# A helical minibinder against a fungal YDG domain-containing protein

A phenylalanine near the N terminus, set among arginines and aliphatic side chains, marks one surface of the target, a YDG domain-containing protein from Agaricomycetes. The binder is an 83-residue miniprotein. All structures and all shifts in binding described here come from computation, with no experimental measurement.

Target sequence: MGRFEDLRKRIMGNKDLYPQDLQDESDKRFGEIPGIPVFSTWDNREEMRKAKMHVVTTAGIAGSQDGAYSIVLSGGYVDDSDDGDFISYTGAGGTEGRDDSFGGDRSHRIDQTFSHPHNRALKKSAEMGKPVRVIRGAALKSKYAPSFGYRYDGLYNVIRTYETKGKEGHIVCKFELKRQEGQPPLPIRRVL

Starting binder: QPLTIEEKLQRLKQETREELEEEYEEQQRRMGGRKAADFDFEEFLDLIDNSSRRDFFRDIMSWLDIFDEYLRLYDDDDDDDDR

Each step introduces one or more mutations into the incumbent, the best design so far, and is judged against it.

## Scattered positions across the binder

Step 1 combines Leu20Trp in helix 1, Asp40Leu in the following loop, and Ile60Trp and Asp68Trp in helix 3. Computed binding goes down. Neither the starting design nor this variant docks reliably, so contacts cannot explain the decline. The added hydrophobic bulk is discarded.

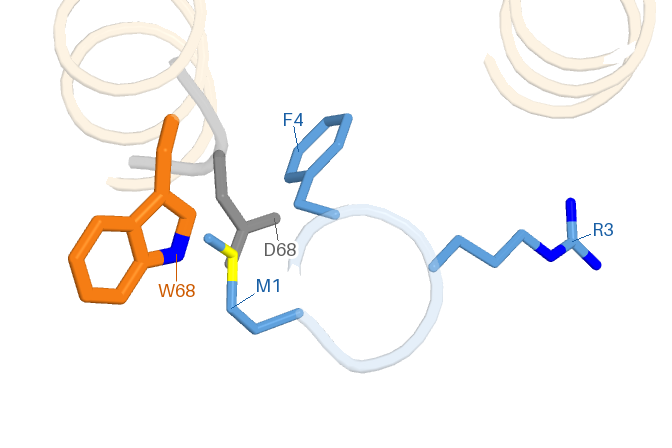
Asp68Trp near target Met1, Arg3 and Phe4, with the old side chain in gray, the new one in orange and target residues in blue. Dashes in these pictures mark polar contacts in a single prediction; the description keeps to bonds found in a majority of the models.

In step 2, Ser62Met in helix 3 leaves computed binding about the same. A longer, nonpolar side chain replaces a small hydroxyl-bearing one, but the binder's placement remains uncertain and serine stays.

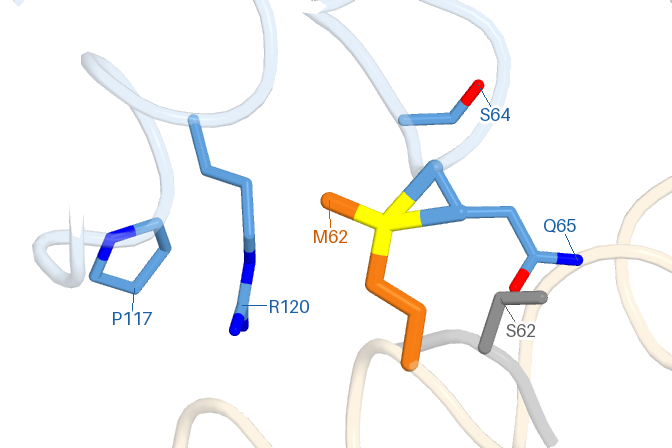
Ser62Met with target Ser64, Gln65, Pro117 and Arg120.

Step 3 tests Arg58Met, also in helix 3, and computed binding is essentially unchanged. Removing the charge while keeping a flexible chain yields no dependable pose, and the mutation is set aside.

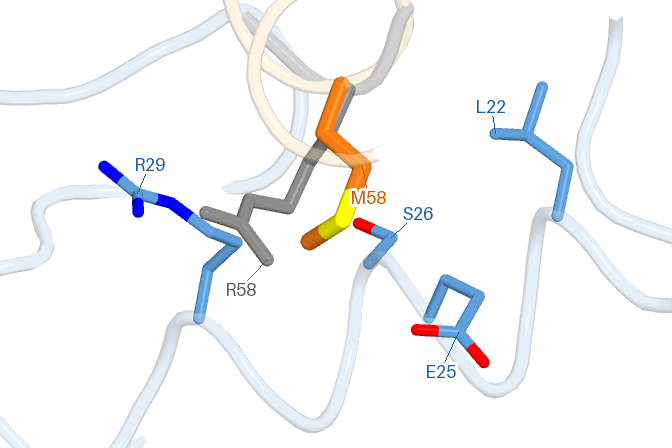
Arg58Met with target Leu22, Glu25, Ser26 and Arg29, the old binder superposed on the new pose.

Glu43Arg in helix 2, step 4, makes no appreciable difference to computed binding. The docking is still unresolved after this charge reversal, and the starting design remains the incumbent.

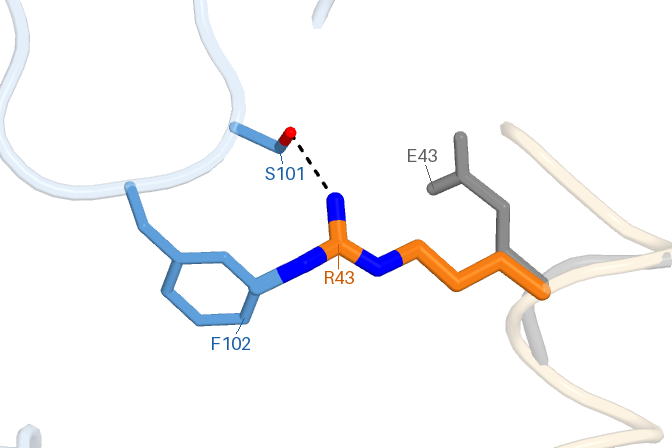
Glu43Arg with target Ser101 and Phe102, the old binder superposed on the new pose.

## The contact face of helix 3

Step 5 brings together Asp40Asn in the loop and Met61Asp, Leu64Ile and Asp75Glu in helix 3. Computed binding goes up, and the binder acquires a well-defined pose. Its Asp61 forms a salt bridge with target Arg8 and also hydrogen-bonds to it through the binder backbone. Binder Ile64 rests against target Phe4, Leu7 and Arg8, while binder Glu75 pairs with target Arg3. The new Asn40 makes no consistent contact.

Acids on either side of a branched hydrophobic residue plausibly complement this basic, partly nonpolar stretch of the target, although no single mutation can take the credit. All four are carried forward.

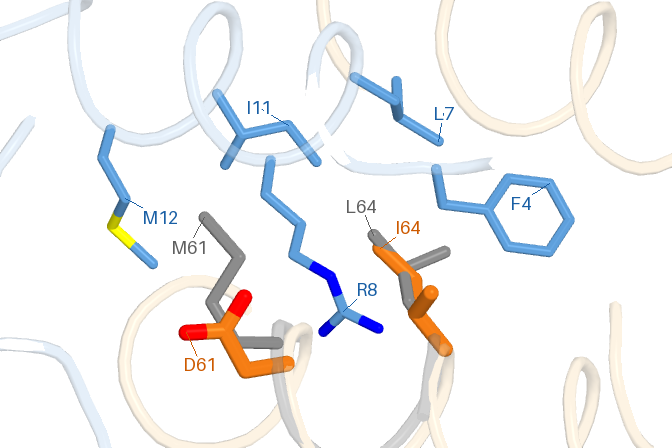
Leu64Ile and Met61Asp with target Phe4, Leu7, Arg8, Ile11 and Met12, the old binder superposed on the new pose.

With Arg58Tyr in step 6, computed binding goes up sharply. The arginine touches target Leu22 and hydrogen-bonds through its backbone to target Arg29, but lies near the like charge of target Lys52. The tyrosine instead nestles among target Leu22, Asp27, Lys28, Val55 and Val56, and hydrogen-bonds to the backbone of Asp27. The pose shifts, bringing binder Asp38 and Phe39 to target Ser115 and binder Glu43 to target Gly93.

Ring packing and relief of repulsion may both contribute. Methionine also removes the charge, without benefit, which points toward the ring, though that test involves the poorly docked starting design. Tyr58 joins the incumbent.

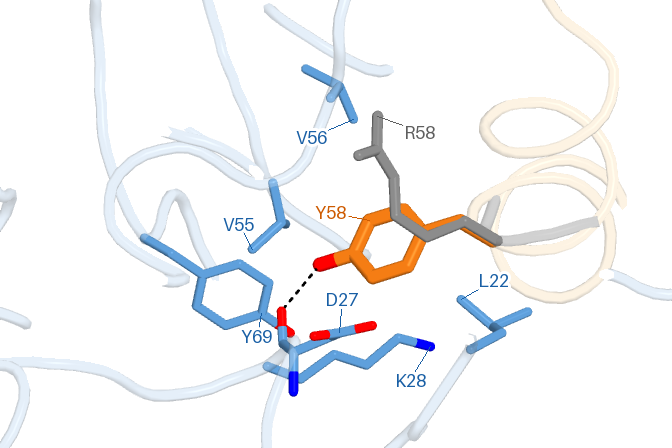
Arg58Tyr with target Leu22, Asp27, Lys28, Val55, Val56 and Tyr69, the old binder superposed on the new pose.

Step 7, Phe67Gln, sends computed binding far down. The binder's phenylalanine lies against target Phe4, whereas the glutamine variant has no reliable placement. A polar amide is probably a poor substitute in this aromatic pairing, and phenylalanine is retained.

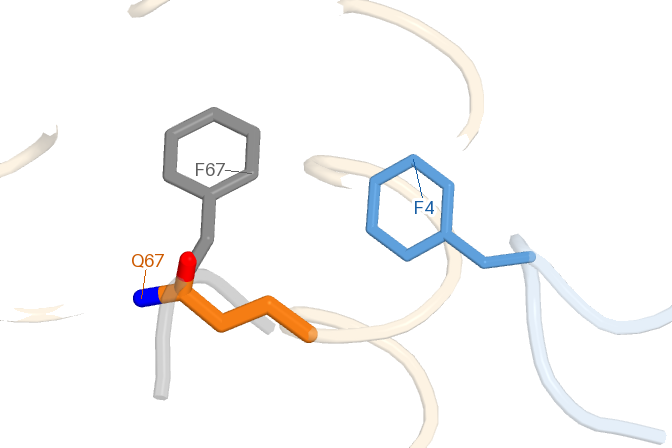
Phe67Gln with target Phe4, the variant superposed on the incumbent's pose.

Step 8 introduces Arg54His early in helix 3, and computed binding goes up. The arginine forms salt bridges with target Asp21 and Asp27 and a hydrogen bond to the backbone of target Val55, but sits close to the positive target residues Arg49 and Lys52. Histidine preserves the packing against target Pro19 and Arg49, adds packing against Val55, and hydrogen-bonds to Arg49.

Elsewhere, binder Asp55 settles against target Thr57 and the backbone of binder Tyr58 bonds to target Lys28, although binder Arg72 approaches target Arg3. A compact, largely neutral ring seems to suit this patch of mixed charge well enough to outweigh the lost salt bridges. His54 is kept.

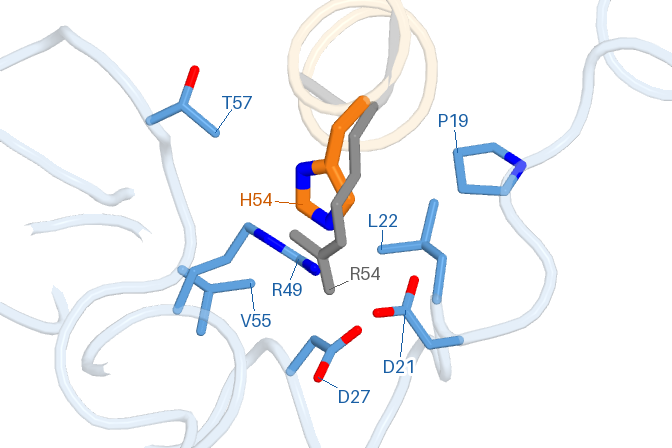
Arg54His with target Pro19, Asp21, Asp27, Arg49 and Val55.

## The loop between helices 1 and 2

Asp38Thr is step 9, and computed binding goes down steeply. Either residue hydrogen-bonds through its backbone to target Ser115. Farther away, binder His54 loses target Val55 and binder Tyr58 loses its backbone bond to target Lys28. The local contacts do not explain so large a drop, and aspartate stays.

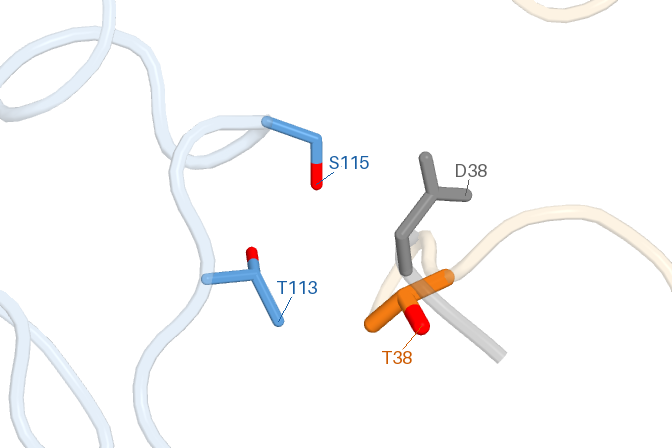
Asp38Thr with target Thr113 and Ser115.

In step 10, the neighboring Phe39Val takes computed binding a long way down. Phenylalanine leans on target Ser115, and with valine the docking becomes uncertain. The short, branched side chain may fail to reach the target or to support the loop. The incumbent stands.

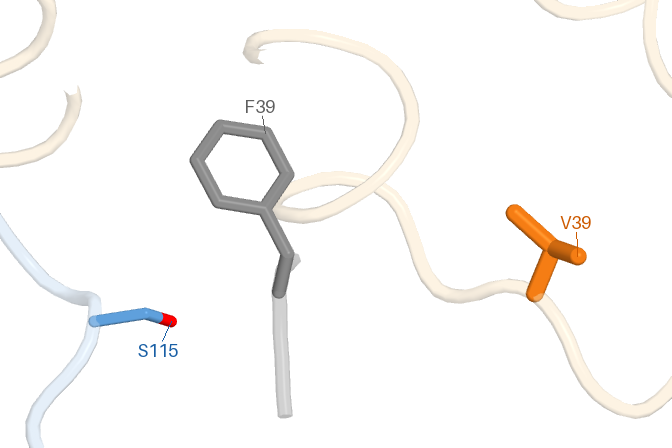
Phe39Val with target Ser115, the variant superposed on the incumbent's pose.

## The start and middle of helix 3

Step 11 combines Phe56Tyr, Tyr58Phe, Ile60Lys and Asp61Glu. Computed binding goes down heavily, and no dependable pose remains. In the incumbent, Phe56 and Ile60 both cover target Ile11, Tyr58 bonds to the backbone of target Asp27, and Asp61 pairs with target Arg8. Placing a hydroxyl and a charge beside Ile11 could be costly, as could lengthening the acid, but the effects are not separated here. None is adopted.

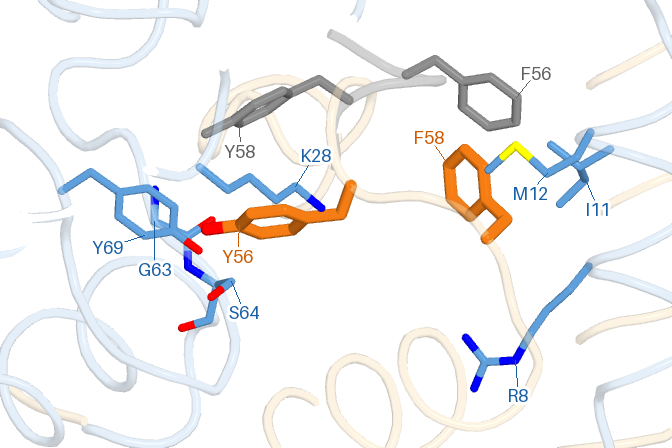
Tyr58Phe and Phe56Tyr with target Arg8, Ile11, Met12, Lys28 and Tyr69, the variant superposed on the incumbent's pose.

Step 12 applies Tyr58Phe alone, and computed binding holds about level. Phenylalanine keeps the tyrosine's packing partners and adds target Tyr69. The hydrogen bonds to target Asp27 and Lys28 disappear, as does the contact between binder His54 and target Val55.

The ring therefore appears to matter more than the hydroxyl, and the decline in step 11 probably involves the other mutations. The distant contacts lost in step 9 are also lost here without penalty, making them a weak explanation for that result. The incumbent keeps tyrosine.

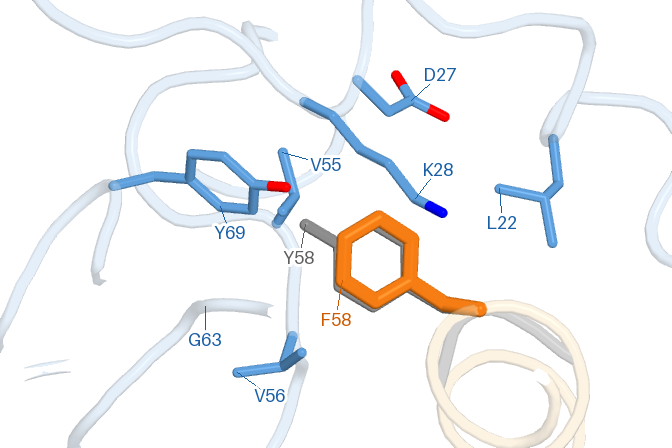
Tyr58Phe with target Leu22, Asp27, Lys28, Val55, Val56 and Tyr69.

After Asp65Tyr in step 13, computed binding goes down markedly. Aspartate forms a salt bridge with target Arg8 and touches target Gln65, while the tyrosine variant cannot be placed with confidence. Lost charge pairing, added bulk or both may be responsible, and aspartate is retained.

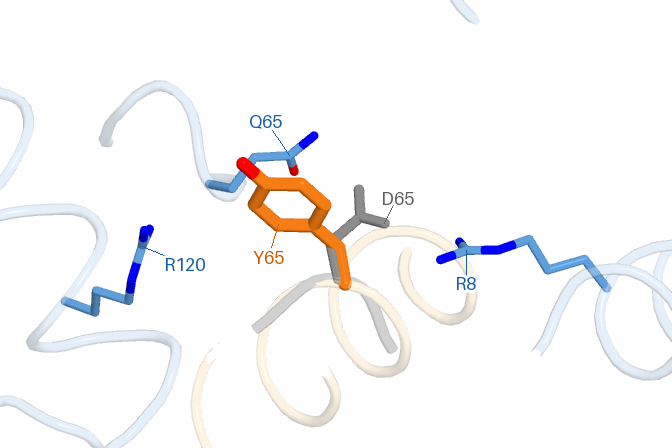
Asp65Tyr with target Arg8, Gln65 and Arg120, the variant superposed on the incumbent's pose.

Step 14, Arg53Tyr, drives computed binding far down. Like arginine, tyrosine touches target Leu17 and bonds to its backbone, and it also reaches target Pro19. However, the pose shifts, and binder Leu12, Leu47 and His54 lose target Asn14, Pro117 and Val55, respectively. Accommodating the ring may cost more across the interface than it gains locally. Arginine stays.

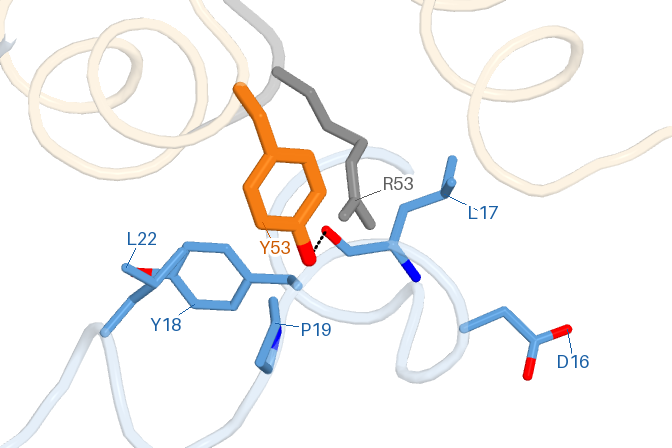
Arg53Tyr with target Asp16, Leu17, Tyr18, Pro19 and Leu22.

## The loop and helix 1

Step 15 tests Phe39Leu in the loop, and computed binding goes down sharply. The incumbent's ring meets target Ser115, but the leucine variant lacks a trustworthy pose and is dropped. Since valine fares similarly, hydrophobicity alone seems insufficient here, and the ring's size or flat shape may be needed.

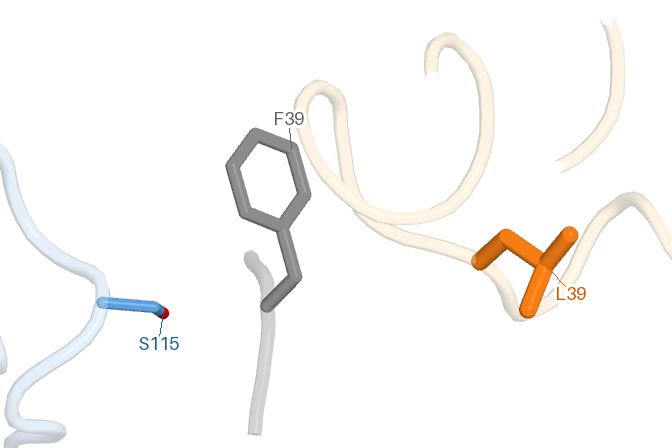
Phe39Leu with target Ser115, the variant superposed on the incumbent's pose.

With Thr16Leu in helix 1, step 16, computed binding goes down by a wide margin. Both side chains touch target Leu7. Binder Asn40, Glu43 and Arg53 gain contacts with target Ser115, His116 and Tyr18, respectively, while binder Arg53, His54 and Phe56 lose packing against target Leu17, Val55 and Ile11. The larger leucine may disturb the seating of helix 3, though this mixed exchange does not clearly explain the drop. Threonine is kept.

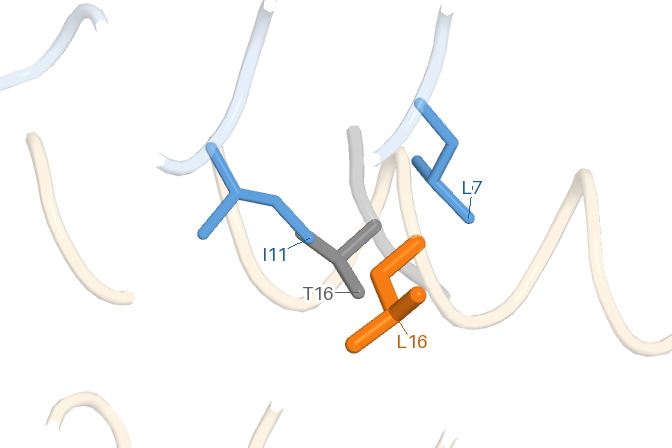
Thr16Leu with target Leu7 and Ile11.

## The interface as a whole

The best design is the incumbent from step 8, carrying Asp40Asn, Arg54His, Arg58Tyr, Met61Asp, Leu64Ile and Asp75Glu. Its computed binding is far above that of the start, and its interface is predicted with confidence.

Final binder: QPLTIEEKLQRLKQETREELEEEYEEQQRRMGGRKAADFNFEEFLDLIDNSSRHDFFYDIDSWIDIFDEYLRLYEDDDDDDDR

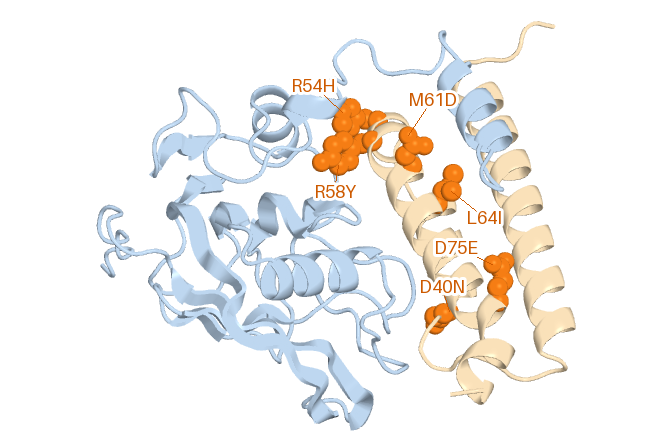
The final complex, with the target in pale blue, the binder in pale orange and side chains that differ from the start as orange spheres.

The predictions favor an interface carried mainly by binder helix 3. Position 58 takes an aromatic ring, tyrosine or phenylalanine, against target Leu22, Val55 and Val56. Position 54 prefers histidine to arginine beside target Arg49, and position 67 prefers phenylalanine to glutamine against target Phe4. Nonpolar residues at binder positions 56, 60 and 64 cover target Ile11 and Leu7, while acids at 61, 65, 68 and 75 meet target Arg8 and Arg3, although only position 65 among these is tested alone. In the binder's loop, the predictions favor keeping Asp38 and Phe39 beside target Ser115.

They disfavor polar replacements on the hydrophobic face, smaller aliphatic residues at binder position 39, tyrosine at 53 or 65, and leucine at 16. In these models, a mutation that preserves or adds a local contact can still weaken binding overall.